# Side-chain substitutions in a minibinder against a Leptospirillum thioesterase

The starting design was an 89-residue minibinder directed at a Leptospirillum protein of the 4-hydroxybenzoyl-CoA thioesterase family. All structures and binding effects described here were computed, and only experiments could confirm them.

Target sequence, possibly a single domain: MILREGDAIIFSMVTQTDFRVRYSETDGQRRAHHSHYPVWFEMGRADFCRQAGFDYKHLENTGFFLVVARLECQYKSPLEYDDLVRVETRLISLSRKLMTFSYRVINITQHEKFAGEGETLLVCVDRDGRPASLPPDVSERLHSCKTPSKGKIHASFSGG

Starting design: MITITITKEGNVLTLLIVDEERPGQRVELVYTWPPFVSVDDFIEDAANQLLQFAKDQGWKEKYEKKLEEFKELVKEVLEGKPEAILIID

The binder's third strand lay alongside a target strand. Binder Gly24, Arg26, Glu28, Val30 and Thr32 made backbone hydrogen bonds with target Asp18, Gln16, Val14, Ser12 and Ile10, respectively. Between these rungs, binder Val27, Leu29 and Tyr31 covered the hydrophobic target residues Met13 and Phe11. The following binder loop rested against target Asp7, Ala8 and Ile9, while the binder's first helix reached target Ile9 and Arg141.

1. The first candidate combined R26L and P34E and was predicted to bind worse than the start. Binder Arg26 had lain against target Gln16, near the like charge of Arg86, and binder Pro34 against target Asp7 and Ala8. A glutamate beside Asp7 might be repelled, but the variant could not be placed reliably, so the cause stayed open.

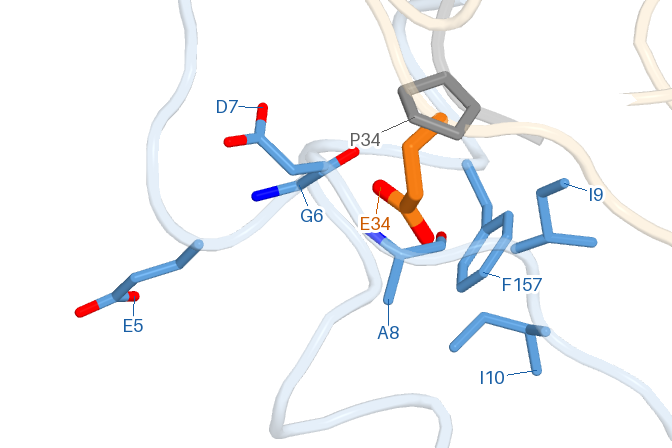
P34E overlaid on the earlier pose near target Asp7 and Ala8, with the old side chain gray, the new one orange and target residues blue. The close-ups each come from a single predicted structure, whose polar contacts are dashed; some don't hold up in repeat predictions, and the text doesn't count them.

2. With G24R and V27S, the design was also predicted to bind worse, and its position was uncertain. Binder Gly24 had paired with target Asp18, and binder Val27 had touched target Met13 and Gln51. Serine would probably cover the methionine poorly, although either substitution could have been responsible.

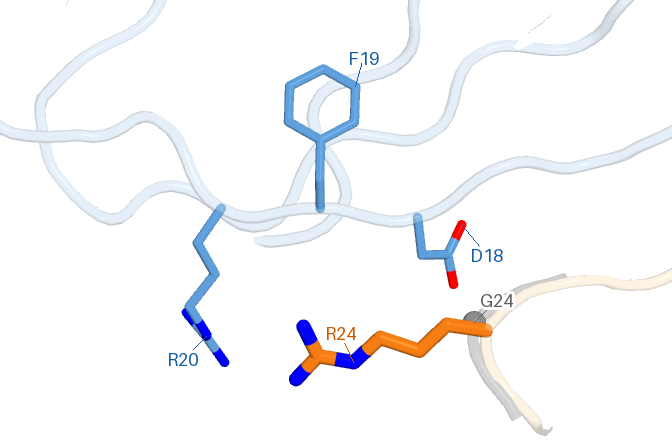
G24R beside target Asp18, Phe19 and Arg20.

3. F36G was predicted to bind far better and became the current lead. In the binder loop, Phe36 had pressed against target Asp7, whereas glycine made no lasting contact. The gain may have come from removing a bulky hydrophobic ring beside a charged residue, or from letting the loop turn more freely.

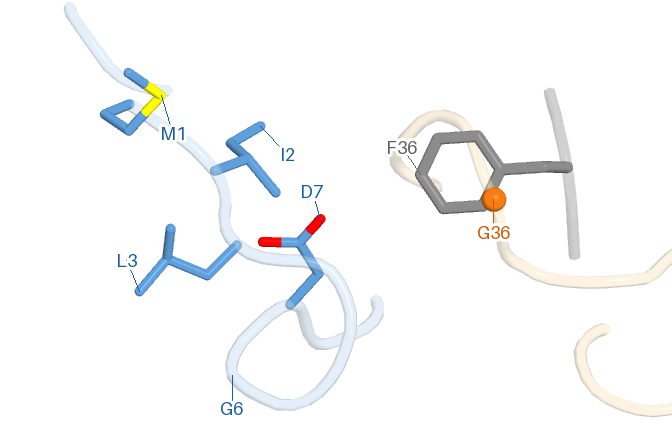
F36G near target Leu3, Gly6 and Asp7.

4. Adding V27K and V37I gave a candidate predicted to bind far worse than the current lead. The two binder valines had contacted target Met13 and Ile9, respectively, and no dependable arrangement emerged for their replacements. Lysine's charge would plausibly suit Met13 poorly, but its effect was not isolated.

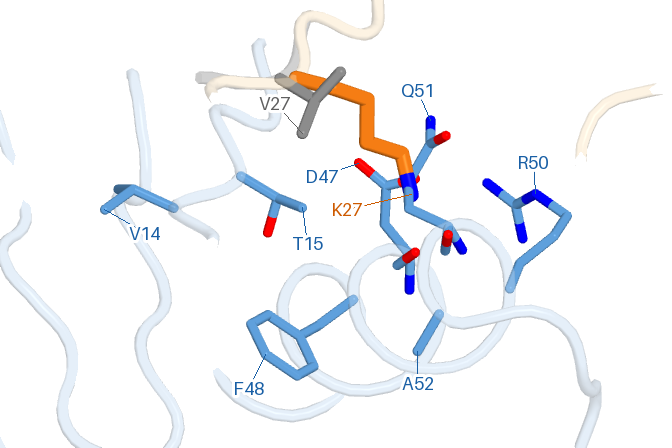
V27K overlaid on the earlier pose near target Thr15, Asp47 and Gln51.

5. P34T was predicted to bind better and was carried forward. Binder Pro34 had rested on target Asp7 and Ala8, while threonine hydrogen-bonded to the Ala8 backbone. Unlike proline, threonine has a backbone NH and a hydroxyl, which probably helped extend the strand pairing. Binder Trp33 also gained contact with target Ile9, and binder Gln57 a hydrogen bond to target Gln51.

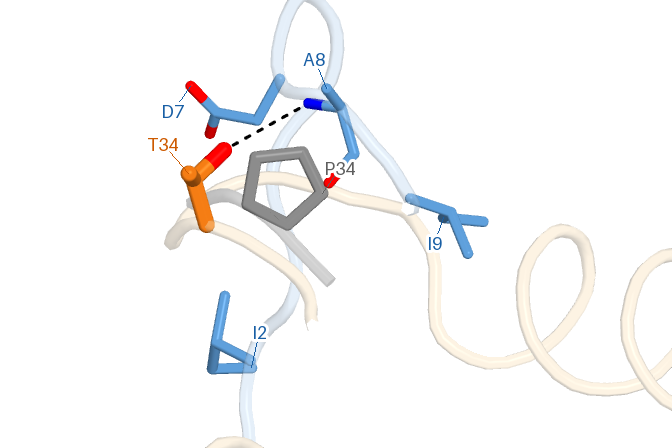
P34T beside target Asp7, Ala8 and Ile9.

6. Together, V37A and D56E left predicted binding about the same and were not kept. Binder Val37 had touched target Leu3, Asp7, Ala8 and Ile9, but alanine reached only Ala8. Binder Glu56 lacked the salt bridge that aspartate had made with target Arg141. New contacts from binder Tyr31 and Thr34 may have offset these and other losses.

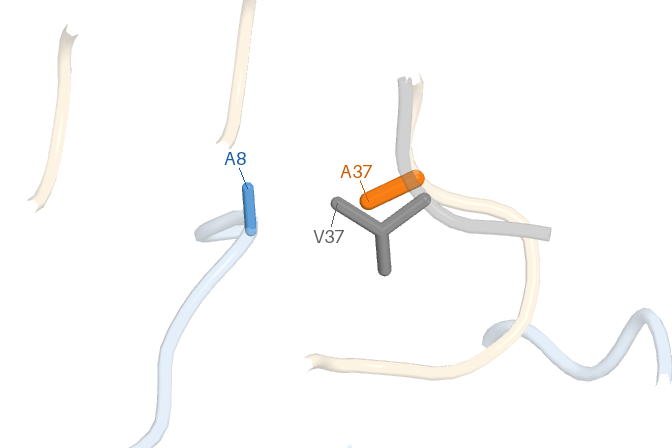
V37A beside target Ala8, with the old binder overlaid on the new pose.

7. The candidate carrying G24S and V30I was predicted to bind better and became the current lead. Both binder positions kept their backbone hydrogen bonds, while serine added packing against target Asp18 and the longer isoleucine reached target Val14. Slightly larger side chains seemed to fill space along the strand, though neither could be credited alone.

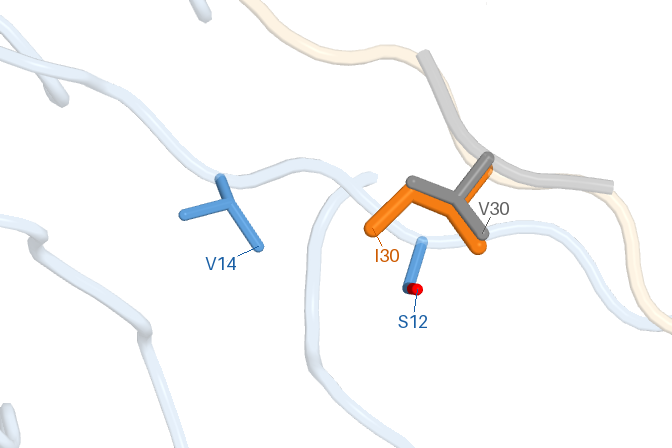
V30I beside target Ser12 and Val14.

8. With L16A, the binder was predicted to bind worse. Leu16, on its second strand, had only grazed target Gln16, and alanine made no stable contact. The binder shifted and its Glu28 lost a hydrogen bond to target Gln16, suggesting that leucine had supported the neighbouring interface strand.

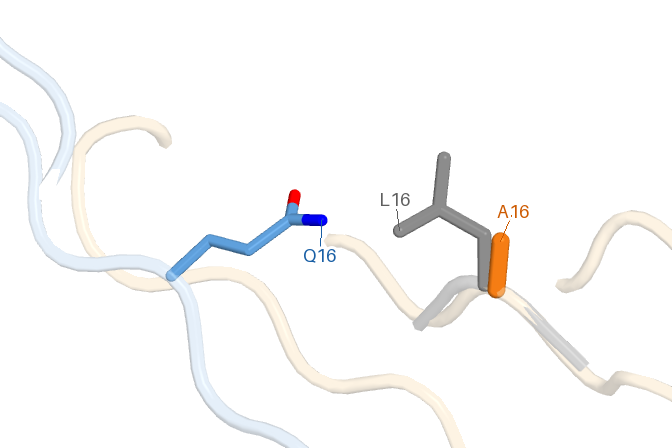
L16A near target Gln16.

9. I30W was predicted to bind far worse. Tryptophan kept isoleucine's backbone bond to target Ser12 and its contact with target Val14, but the binder moved and its Phe53 left target Gln51. The large ring probably could not fit without disturbing the interface, and a new salt bridge from binder Arg26 to target Asp18 did not compensate.

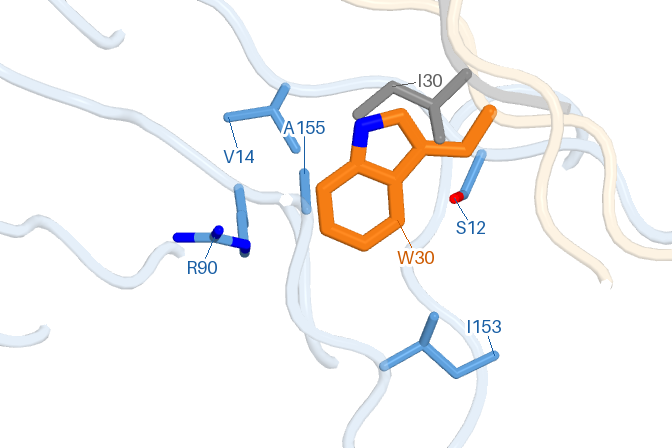
I30W among target Ser12, Val14, Arg90 and Ile153.

10. The Y31R candidate was predicted to bind worse. Binder Tyr31 had packed against target Phe11, whereas arginine only brushed target Ile9, Ile10 and Phe11. A flexible, charged side chain was presumably a poor replacement for an aromatic ring on this hydrophobic patch. Binder Glu28 also lost its hydrogen bond to target Gln16.

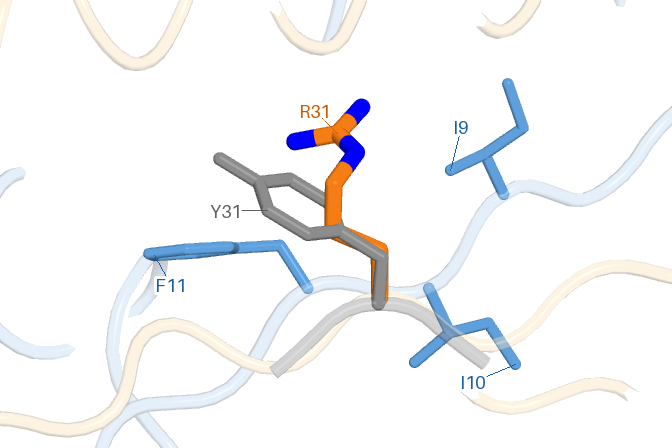
Y31R beside target Ile9, Ile10 and Phe11.

11. Pairing N11Y with R26L produced a design predicted to bind far worse. Binder position 11 made no persistent contact before or after. Binder Leu26 kept the backbone bond to target Gln16 and removed a positive charge near target Arg86, which might have been expected to help. The binder shifted, but the contacts did not explain the loss.

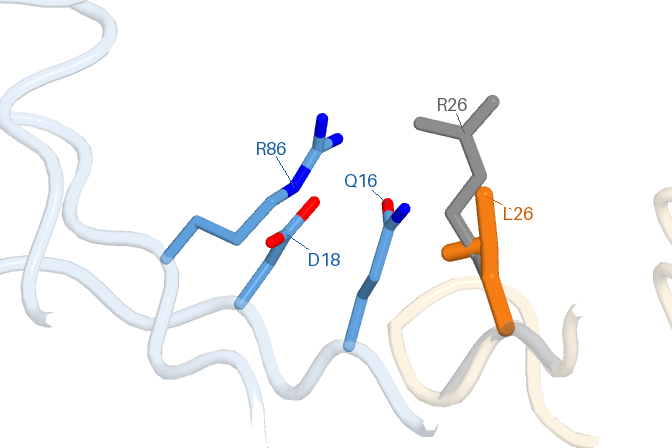
R26L near target Gln16, Asp18 and Arg86.

12. After E9Y and S24Q, the design was predicted to bind worse. Binder Gln24 preserved serine's backbone bond and packing with target Asp18, and position 9, on the binder's first strand, had no regular target partner in either form. These contacts offered no explanation.

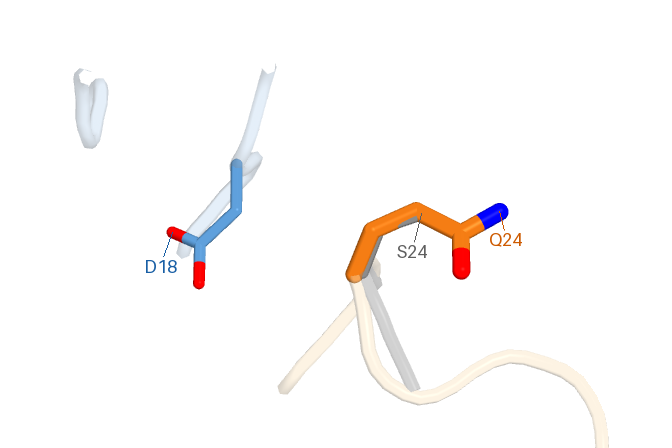
S24Q beside target Asp18.

13. P35D with G36Y was predicted to bind worse. Neither binder loop residue had held a target contact, and the new aspartate and tyrosine merely skimmed target Gly159 and Ser158, respectively, as the binder shifted. The result fitted the earlier preference for glycine over an aromatic ring at 36, although losing proline could also have altered the loop.

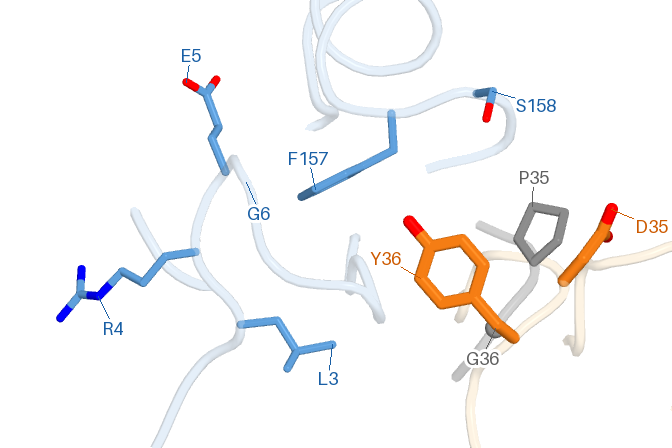
G36Y and P35D near target Leu3, Glu5, Phe157 and Ser158.

14. On its own, E9L was predicted to bind worse. Neither side chain at this binder position engaged the target consistently, so the reason was unclear. Losing Glu9 could therefore also have contributed in candidate 12.

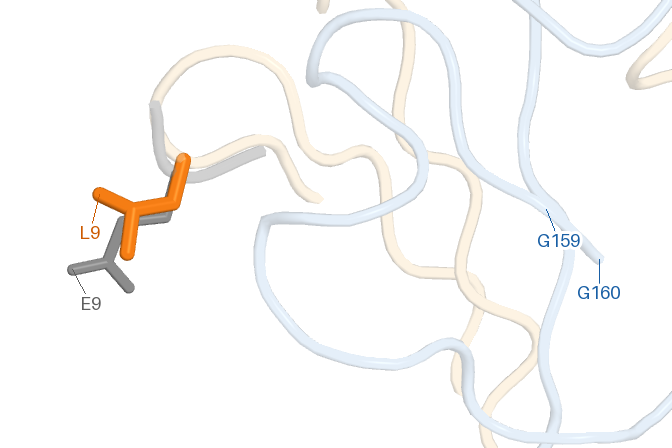
E9L with target Gly159 and Gly160.

15. A candidate with I30T and V39I was predicted to bind far worse. Binder Thr30 retained the backbone bond to target Ser12 but lost isoleucine's packing on target Val14, and binder Phe53 parted from target Gln51. Binder position 39 stayed off the interface, making the smaller, more polar threonine the likelier cause.

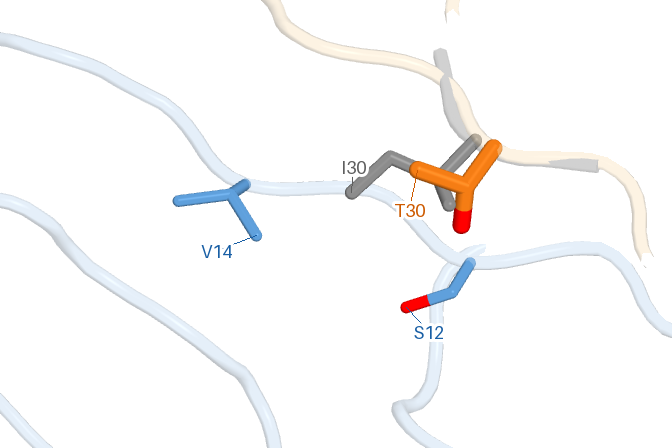
I30T beside target Ser12 and Val14.

16. With F53T, the design was predicted to bind far worse. Phe53, in the binder's first helix, had leaned on target Gln51, a contact that threonine did not maintain. Binder Asp56 also lost its salt bridge to target Arg141, suggesting that the ring had helped seat this part of the helix.

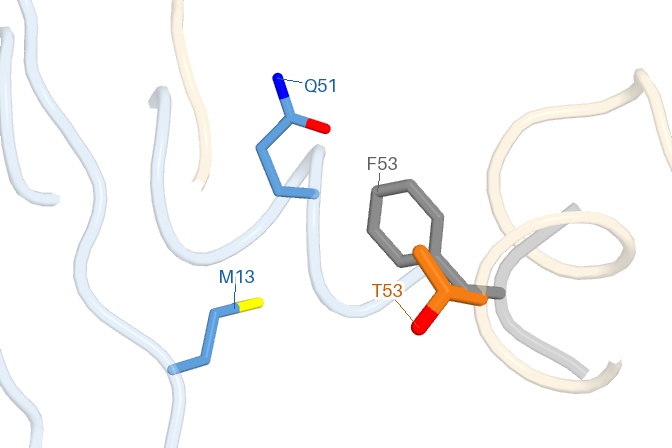
F53T near target Met13 and Gln51.

17. S24T and V39I left predicted binding essentially unchanged, so the current lead stood. Binder Thr24 met target Asp18 just as serine had, and binder Ile39 again made no lasting contact. This apparent tolerance of V39I strengthened the suspicion that I30T had caused the loss in candidate 15.

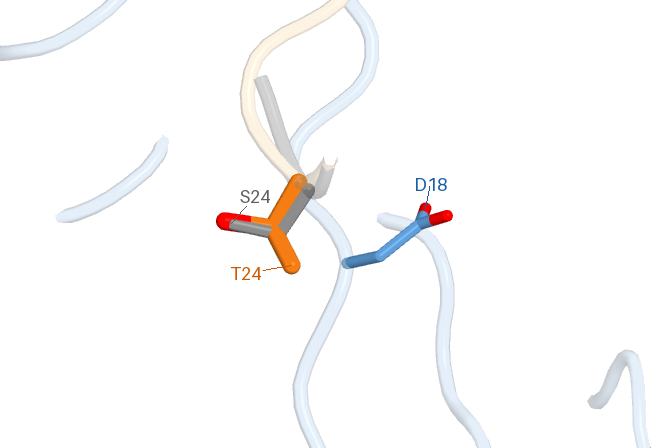
S24T beside target Asp18.

18. The combination of F42I and D56Q was predicted to bind better and was kept. Binder Ile42 touched target Ile9 more lightly than phenylalanine had. Binder Gln56 traded the salt bridge with target Arg141 for glancing contacts with Gln51, Ala52, Gly53 and Arg141, while binder Val37 gained contact with target Asp7. The helix may have settled more comfortably, but the contacts did not clearly explain the gain or assign it to one substitution.

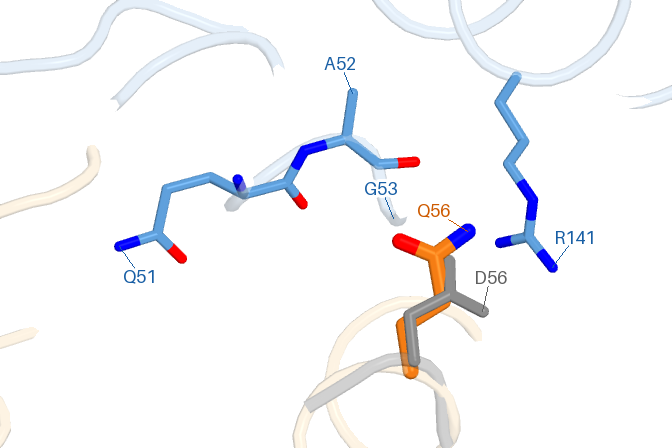
D56Q near target Gln51, Ala52, Gly53 and Arg141.

Candidate 18 was the best design overall. It carried G24S, V30I, P34T, F36G, F42I and D56Q, had a confidently modelled interface, and was predicted to bind far better than the start.

Final design: MITITITKEGNVLTLLIVDEERPSQRVELIYTWTPGVSVDDIIEDAANQLLQFAKQQGWKEKYEKKLEEFKELVKEVLEGKPEAILIID

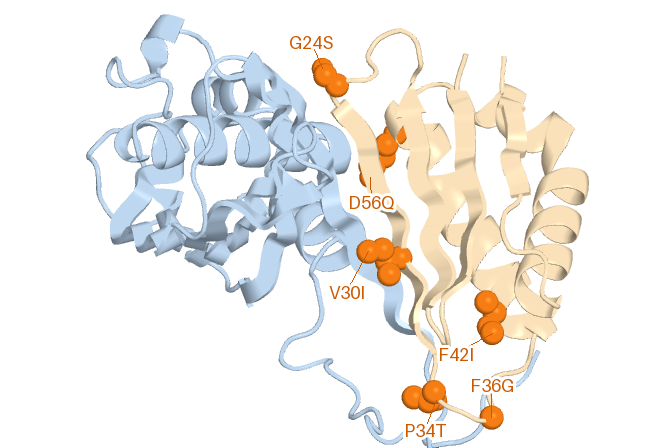
The final complex, with the target pale blue, the binder pale orange and side chains that differ from the start as orange spheres.

Against this target, the predictions favored a binder strand paired with the target backbone from Ala8 to Asp18, with binder Val27, Leu29 and Tyr31 covering target Met13 and Phe11. Along the binder, they favored a small hydroxyl-bearing residue at 24, a medium-sized hydrophobic one at 30, threonine at 34 and glycine at 36, supported by Leu16 and Phe53. Ile42 and Gln56 were favored as a pair, so the salt bridge to target Arg141 appeared dispensable.

Single substitutions argued against tryptophan at binder position 30, arginine at 31, phenylalanine at 36, small residues at 16 or 53, and leucine in place of Glu9. Polar residues at 27 or 30 and leucine at 26 also looked unfavorable, though that evidence came only from paired substitutions.